# Shaping a nanobody against a Legionella DJ-1/PfpI protein

The starting design was a nanobody (VHH) of 116 residues with no reliable predicted position on its target, a DJ-1/PfpI family protein from Legionella pneumophila. The structures and binding changes described here all came from a computational model, and none was measured.

Target sequence: MPTSKKILMIVGDFNEDLEVYFPYQAMLMNNYLIDTVSPGKNKGDFIQTAVHDLDKPHLQSYTEKLGHLFPITADFSKITLKDYDALIIPGGRAAEYQRLNKDILAITRHFHETNKPIACICHGIQILAEALRNPVI

Starting nanobody: QVQLQESGGGLVQAGGSLRLSCAASGNISSINNWGWYRQAPGKEREFVAGIFLSYPYYADSVKGRFTISRDNAKNTVYLQMNSLKPEDTAVYYCAAPSYESRGPYWGQGTQVTVSS

Residues were numbered sequentially along each chain, without an antibody numbering scheme. Every substitution was in the nanobody, and each mutant was built on the running best and compared with it.

## Positions across the three CDR loops

The predicted effect of N32Y+F52W, in CDR1 and CDR2 respectively, was weaker binding. Both substitutions added aromatic bulk, which can help when a ring has a surface to lie against. Neither the starting design nor the mutant settled into a dependable pose, however, so contacts could not explain the loss, and neither substitution could be blamed individually.

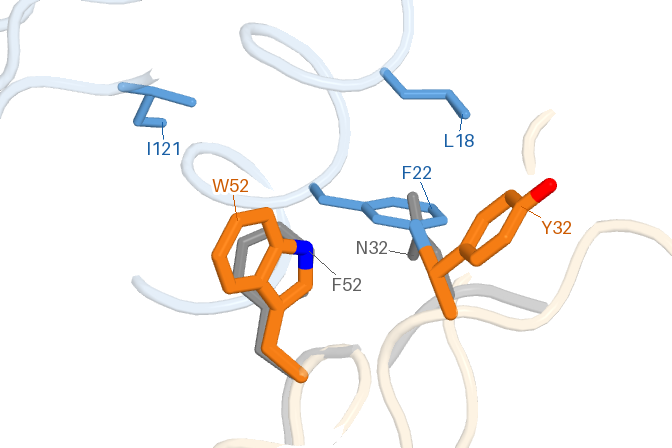
N32Y+F52W near target L18, F22 and I121, with the old binder laid onto the new pose, old side chains in gray, new ones in orange and target residues in blue. In every panel, a dashed line is a polar contact in that particular model; some don't hold up in repeat predictions, and the text doesn't count them.

For L53F, in CDR2, the predicted result was a loss in binding relative to the running best. A branched aliphatic side chain became a larger, flat ring. The placement of the nanobody remained uncertain, leaving no trustworthy contacts to interpret, and the starting design stayed the running best.

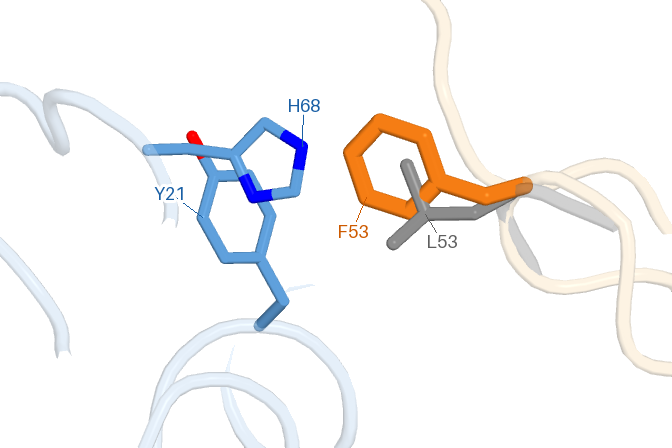
L53F near target Y21 and H68, with the old binder laid onto the new pose.

The model indicated that P97Y, in CDR3, strengthened the interface. The nanobody now had a credible pose, with the new tyrosine resting against target F46 and L69. An aromatic ring suits such hydrophobic partners and may have given the loop an anchor, although removing proline could also have freed the backbone. P97Y was carried forward.

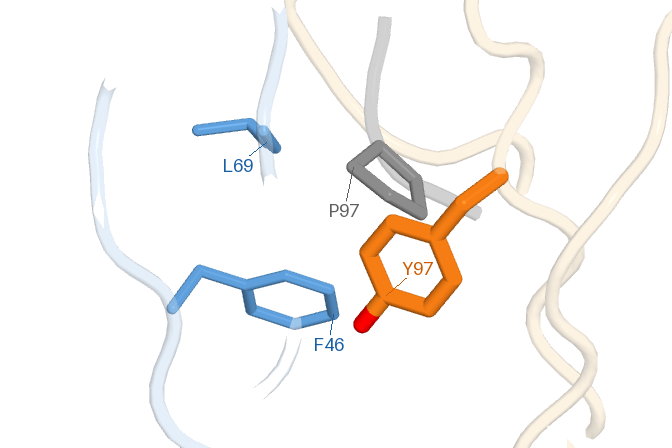
P97Y with target F46 and L69.

S54D, in CDR2, was predicted to be unfavorable for binding. The serine had only grazed target L28, and with aspartate the pose became uncertain again. A charged group is costly to strip of water beside a leucine, which was a plausible reason, though there were no reliable new contacts to check it against.

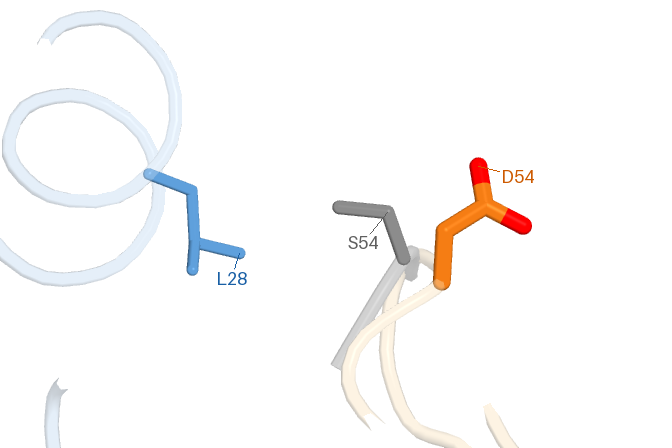
S54D with target L28.

The expected effect of E100Y, in CDR3, was much weaker predicted binding. The glutamate had made only slight contact with target H68, yet the mutant had no well-defined pose. So light a contact did not explain so large a loss. The acidic side chain may have mattered for loop shape or overall charge, and it was retained.

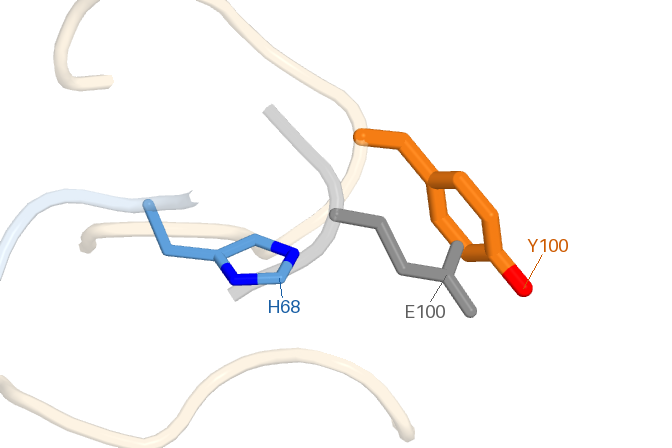
E100Y near target H68, with the mutant laid onto the earlier design's pose.

With N33W, in CDR1, computed binding showed a large gain over the running best. The asparagine had just brushed target F46 and P71, whereas tryptophan packed against both. Its broad ring system probably covered a hydrophobic patch that the small polar amide had left unused.

The rest of the interface adjusted too. Binder Y97 gave up target F46 and gained H68, binder Y57 came against target K43, and binder Y99 reached target D17. The design carrying N33W+P97Y became the running best.

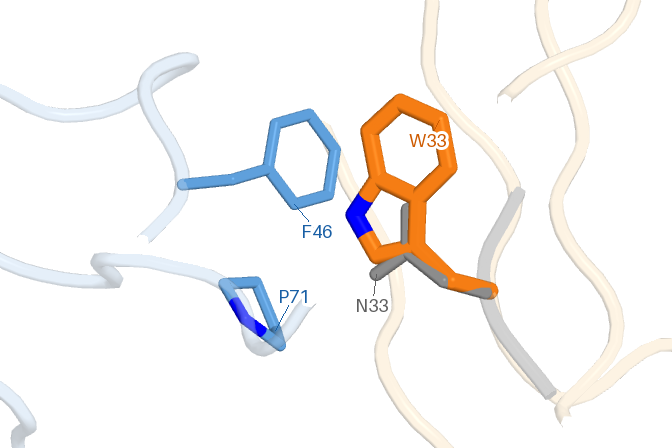
N33W with target F46 and P71.

## CDR2 position 57 and CDR3 position 104

According to the model, Y57T greatly weakened the interface. Threonine still packed against target K43 and T73, as the tyrosine had, so the local partners looked unchanged. Farther away, binder W33 lost target P71, and binder L53 lost target Y24 and L28. This suggested that the tyrosine ring helped seat the nanobody in a way that supported other contacts.

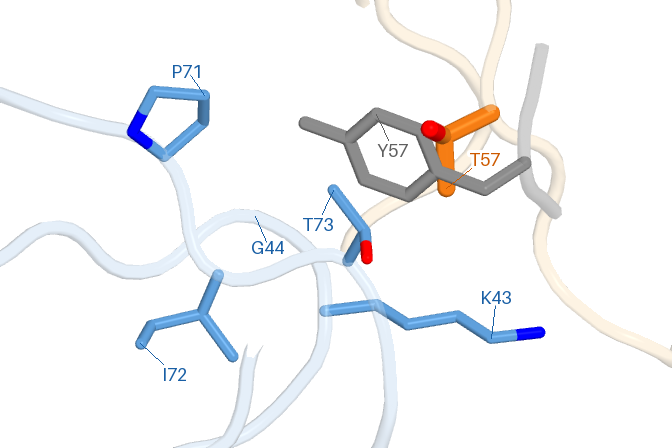
Y57T with target K43, G44, P71, I72 and T73.

Y57R+P104S was predicted to be strongly unfavorable for binding. Binder Y57 had lain against target K43 and T73, and binder P104 against target L69, but the double mutant could not be placed with confidence. Arginine may have been repelled by the lysine, while serine removed a nonpolar contact and may have loosened CDR3. Their separate contributions remained unknown.

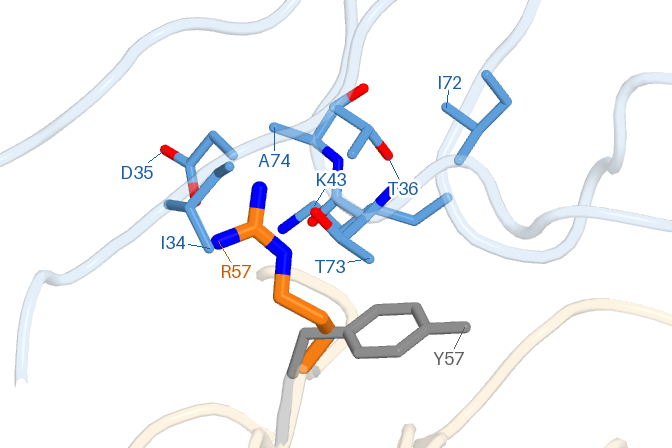
The Y57R substitution near target D35, K43, I72 and T73, with the mutant laid onto the earlier design's pose.

The computed consequence of Y57W was weaker binding. Tryptophan kept target T73 but exchanged K43 for P71. Binder F52 lost target F70 and P71 while gaining Q25, and binder L53 lost target Y24. A new hydrogen bond from binder Y55 to the backbone of target L28 evidently did not compensate. The larger ring seemed to crowd CDR2 out of its arrangement, although the loss was smaller than with threonine.

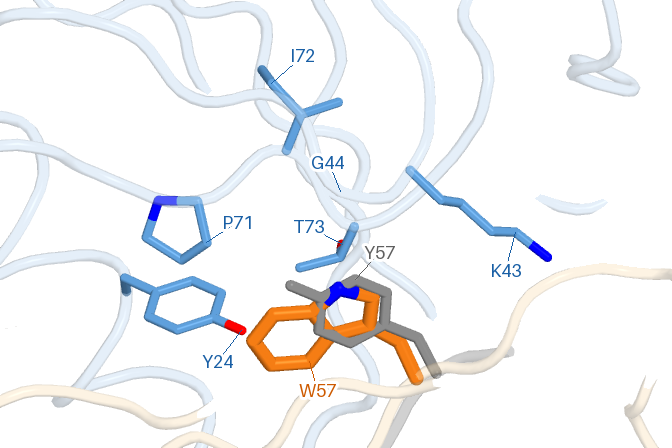
Y57W with target Y24, K43, P71 and T73.

For P104W, modelled binding fell far below that of the running best. The proline had rested on target L69. Tryptophan instead packed against target L28 and N31 and hydrogen-bonded to the backbone of target N31 and Y32, with the whole nanobody in a different pose. Those contacts therefore belonged to an alternative arrangement and were not additions to the existing one. Proline's compact, rigid ring may have helped maintain the earlier fit.

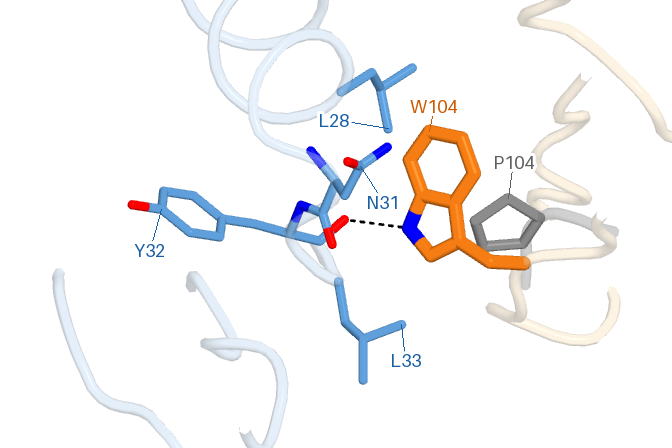
P104W with target L28, N31, Y32 and L33, with the old binder laid onto the new pose.

In the model, Y57D weakened the interface severely. Aspartate formed a salt bridge with target K43 in place of the tyrosine's packing on K43 and T73. As with tryptophan, binder F52 moved off target F70 and P71 toward Q25, and binder L53 lost target Y24. Pairing opposite charges looked attractive locally, but it apparently could not replace the support of the ring.

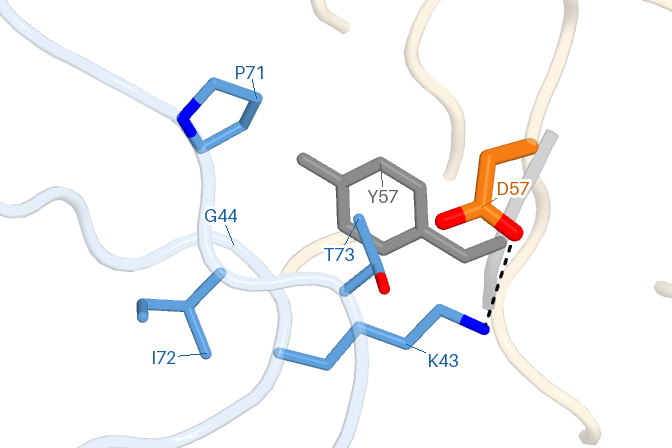
Y57D with target K43, G44, P71, I72 and T73.

Y57A was computed to be highly unfavorable for binding. Alanine no longer packed against target K43 and hardly reached T73. Binder Y55 also lost its hydrogen bond to target D35, and binder Y99 its packing on target D17. Smaller, larger and charged replacements had all disturbed contacts beyond position 57, suggesting that tyrosine's particular size and shape mattered. The running best remained N33W+P97Y.

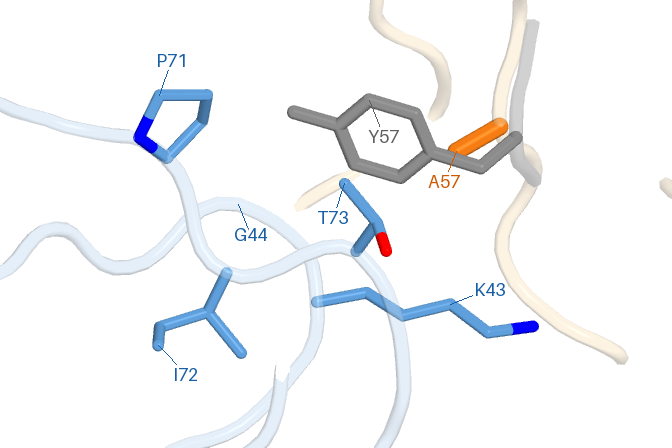
Y57A with target K43, G44, P71, I72 and T73.

## CDR2 and CDR3 around target Y21 and H68

The predicted effect of L53F+Y99M was stronger binding. In CDR2, leucine had packed against the helical target residues Y24, Q25 and L28. Phenylalanine kept the first two and traded L28 for Y21. In CDR3, methionine gave up the tyrosine's hydrogen bond and packing with target D17, but preserved the packing on target Y21 and H68 and the backbone hydrogen bond to H68.

Both new side chains touched target Y21, so a flexible methionine may have complemented the added ring. Neither could take the credit alone, since L53F had been tried singly only in the starting design, where it fared worse and had no dependable pose. The pair was carried forward.

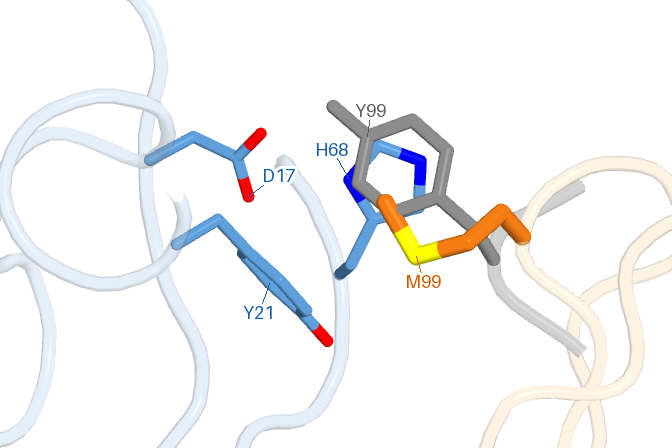
The Y99M substitution with target D17, Y21 and H68.

For G103F, in CDR3, predicted binding was about level with the running best. Phenylalanine only skimmed target L69, just as glycine had. Binder P104 gained packing on L69 while binder R102 lost its packing on target H68, changes that may have offset each other. The added ring found little to cover and was not kept.

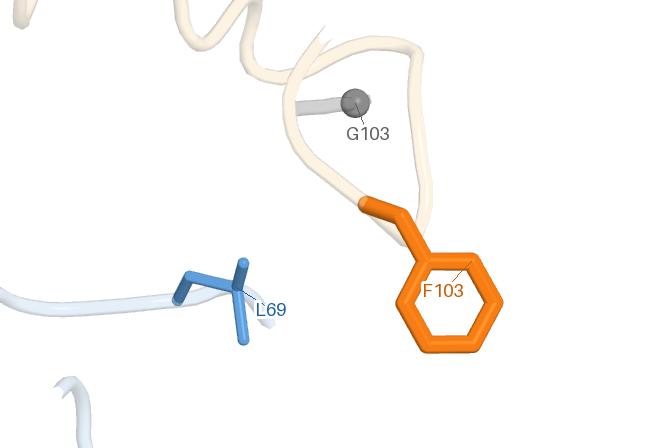
G103F with target L69.

The model suggested that F52W, in CDR2, greatly weakened the interface. Tryptophan touched the same target residues as phenylalanine: Y21, Y24, F70 and P71. Its neighbor, binder F53, however, lost target Y21, Y24 and Q25. New packing of binder W33 on target G44 and a hydrogen bond from binder Y57 to target Y24 did not make up for this. The extra bulk probably displaced the adjacent ring, and phenylalanine stayed.

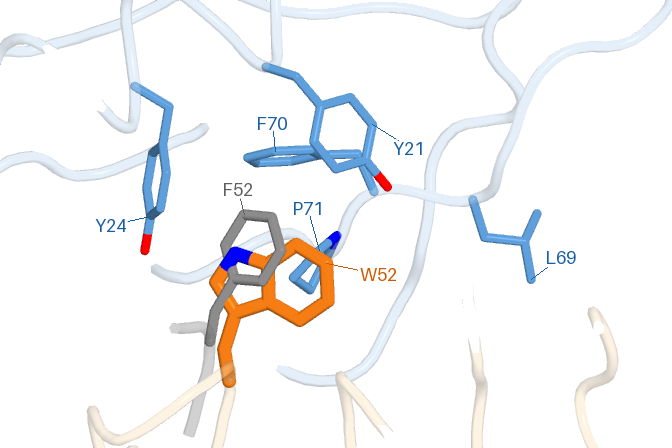
F52W with target Y21, Y24, L69, F70 and P71.

## The whole interface

The best design overall carried N33W+L53F+P97Y+Y99M. It had a confidently modelled interface and was predicted to bind far better than the starting design.

Final nanobody: QVQLQESGGGLVQAGGSLRLSCAASGNISSINWWGWYRQAPGKEREFVAGIFFSYPYYADSVKGRFTISRDNAKNTVYLQMNSLKPEDTAVYYCAAYSMESRGPYWGQGTQVTVSS

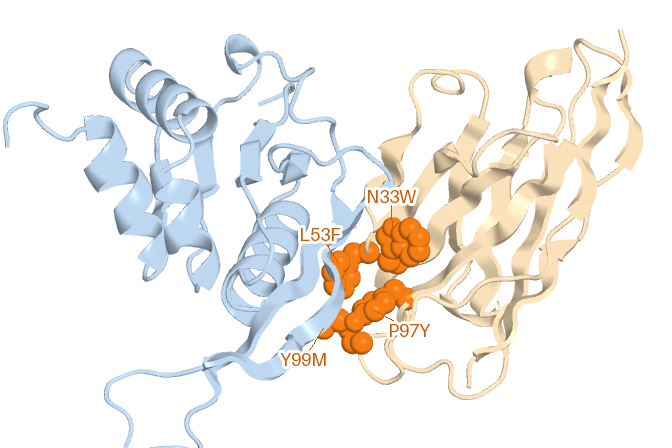
The whole final complex, with the target in pale blue, the binder in pale orange and the side chains that differ from the start as orange spheres.

The predictions favored aromatic coverage of the target's hydrophobic strand and helix surfaces. Binder position 33 suited a tryptophan on target F46 and P71, and position 97 a tyrosine on target H68 and L69. Position 52 preferred phenylalanine among target Y21, Y24, F70 and P71, while position 57 preferred tyrosine against target K43 and T73. Phenylalanine at 53 and methionine at 99 were favored as a pair around target Y21.

Other contacts surrounded this core, although their importance was not tested. Binder Y55 hydrogen-bonded to target D35, and binder R102 to the backbone of target G67. In the framework, binder Y37 and F47 lay against target G44, and binder D60 formed salt bridges with target K43 and K78, despite sitting near the like-charged D75.

The predictions argued against aspartate at binder position 54, tyrosine at 100, tryptophan at 52 or 104, and every tested replacement of Y57. They favored larger side chains where hydrophobic target surface lay uncovered, provided that neighboring residues kept their grip and the nanobody held its pose.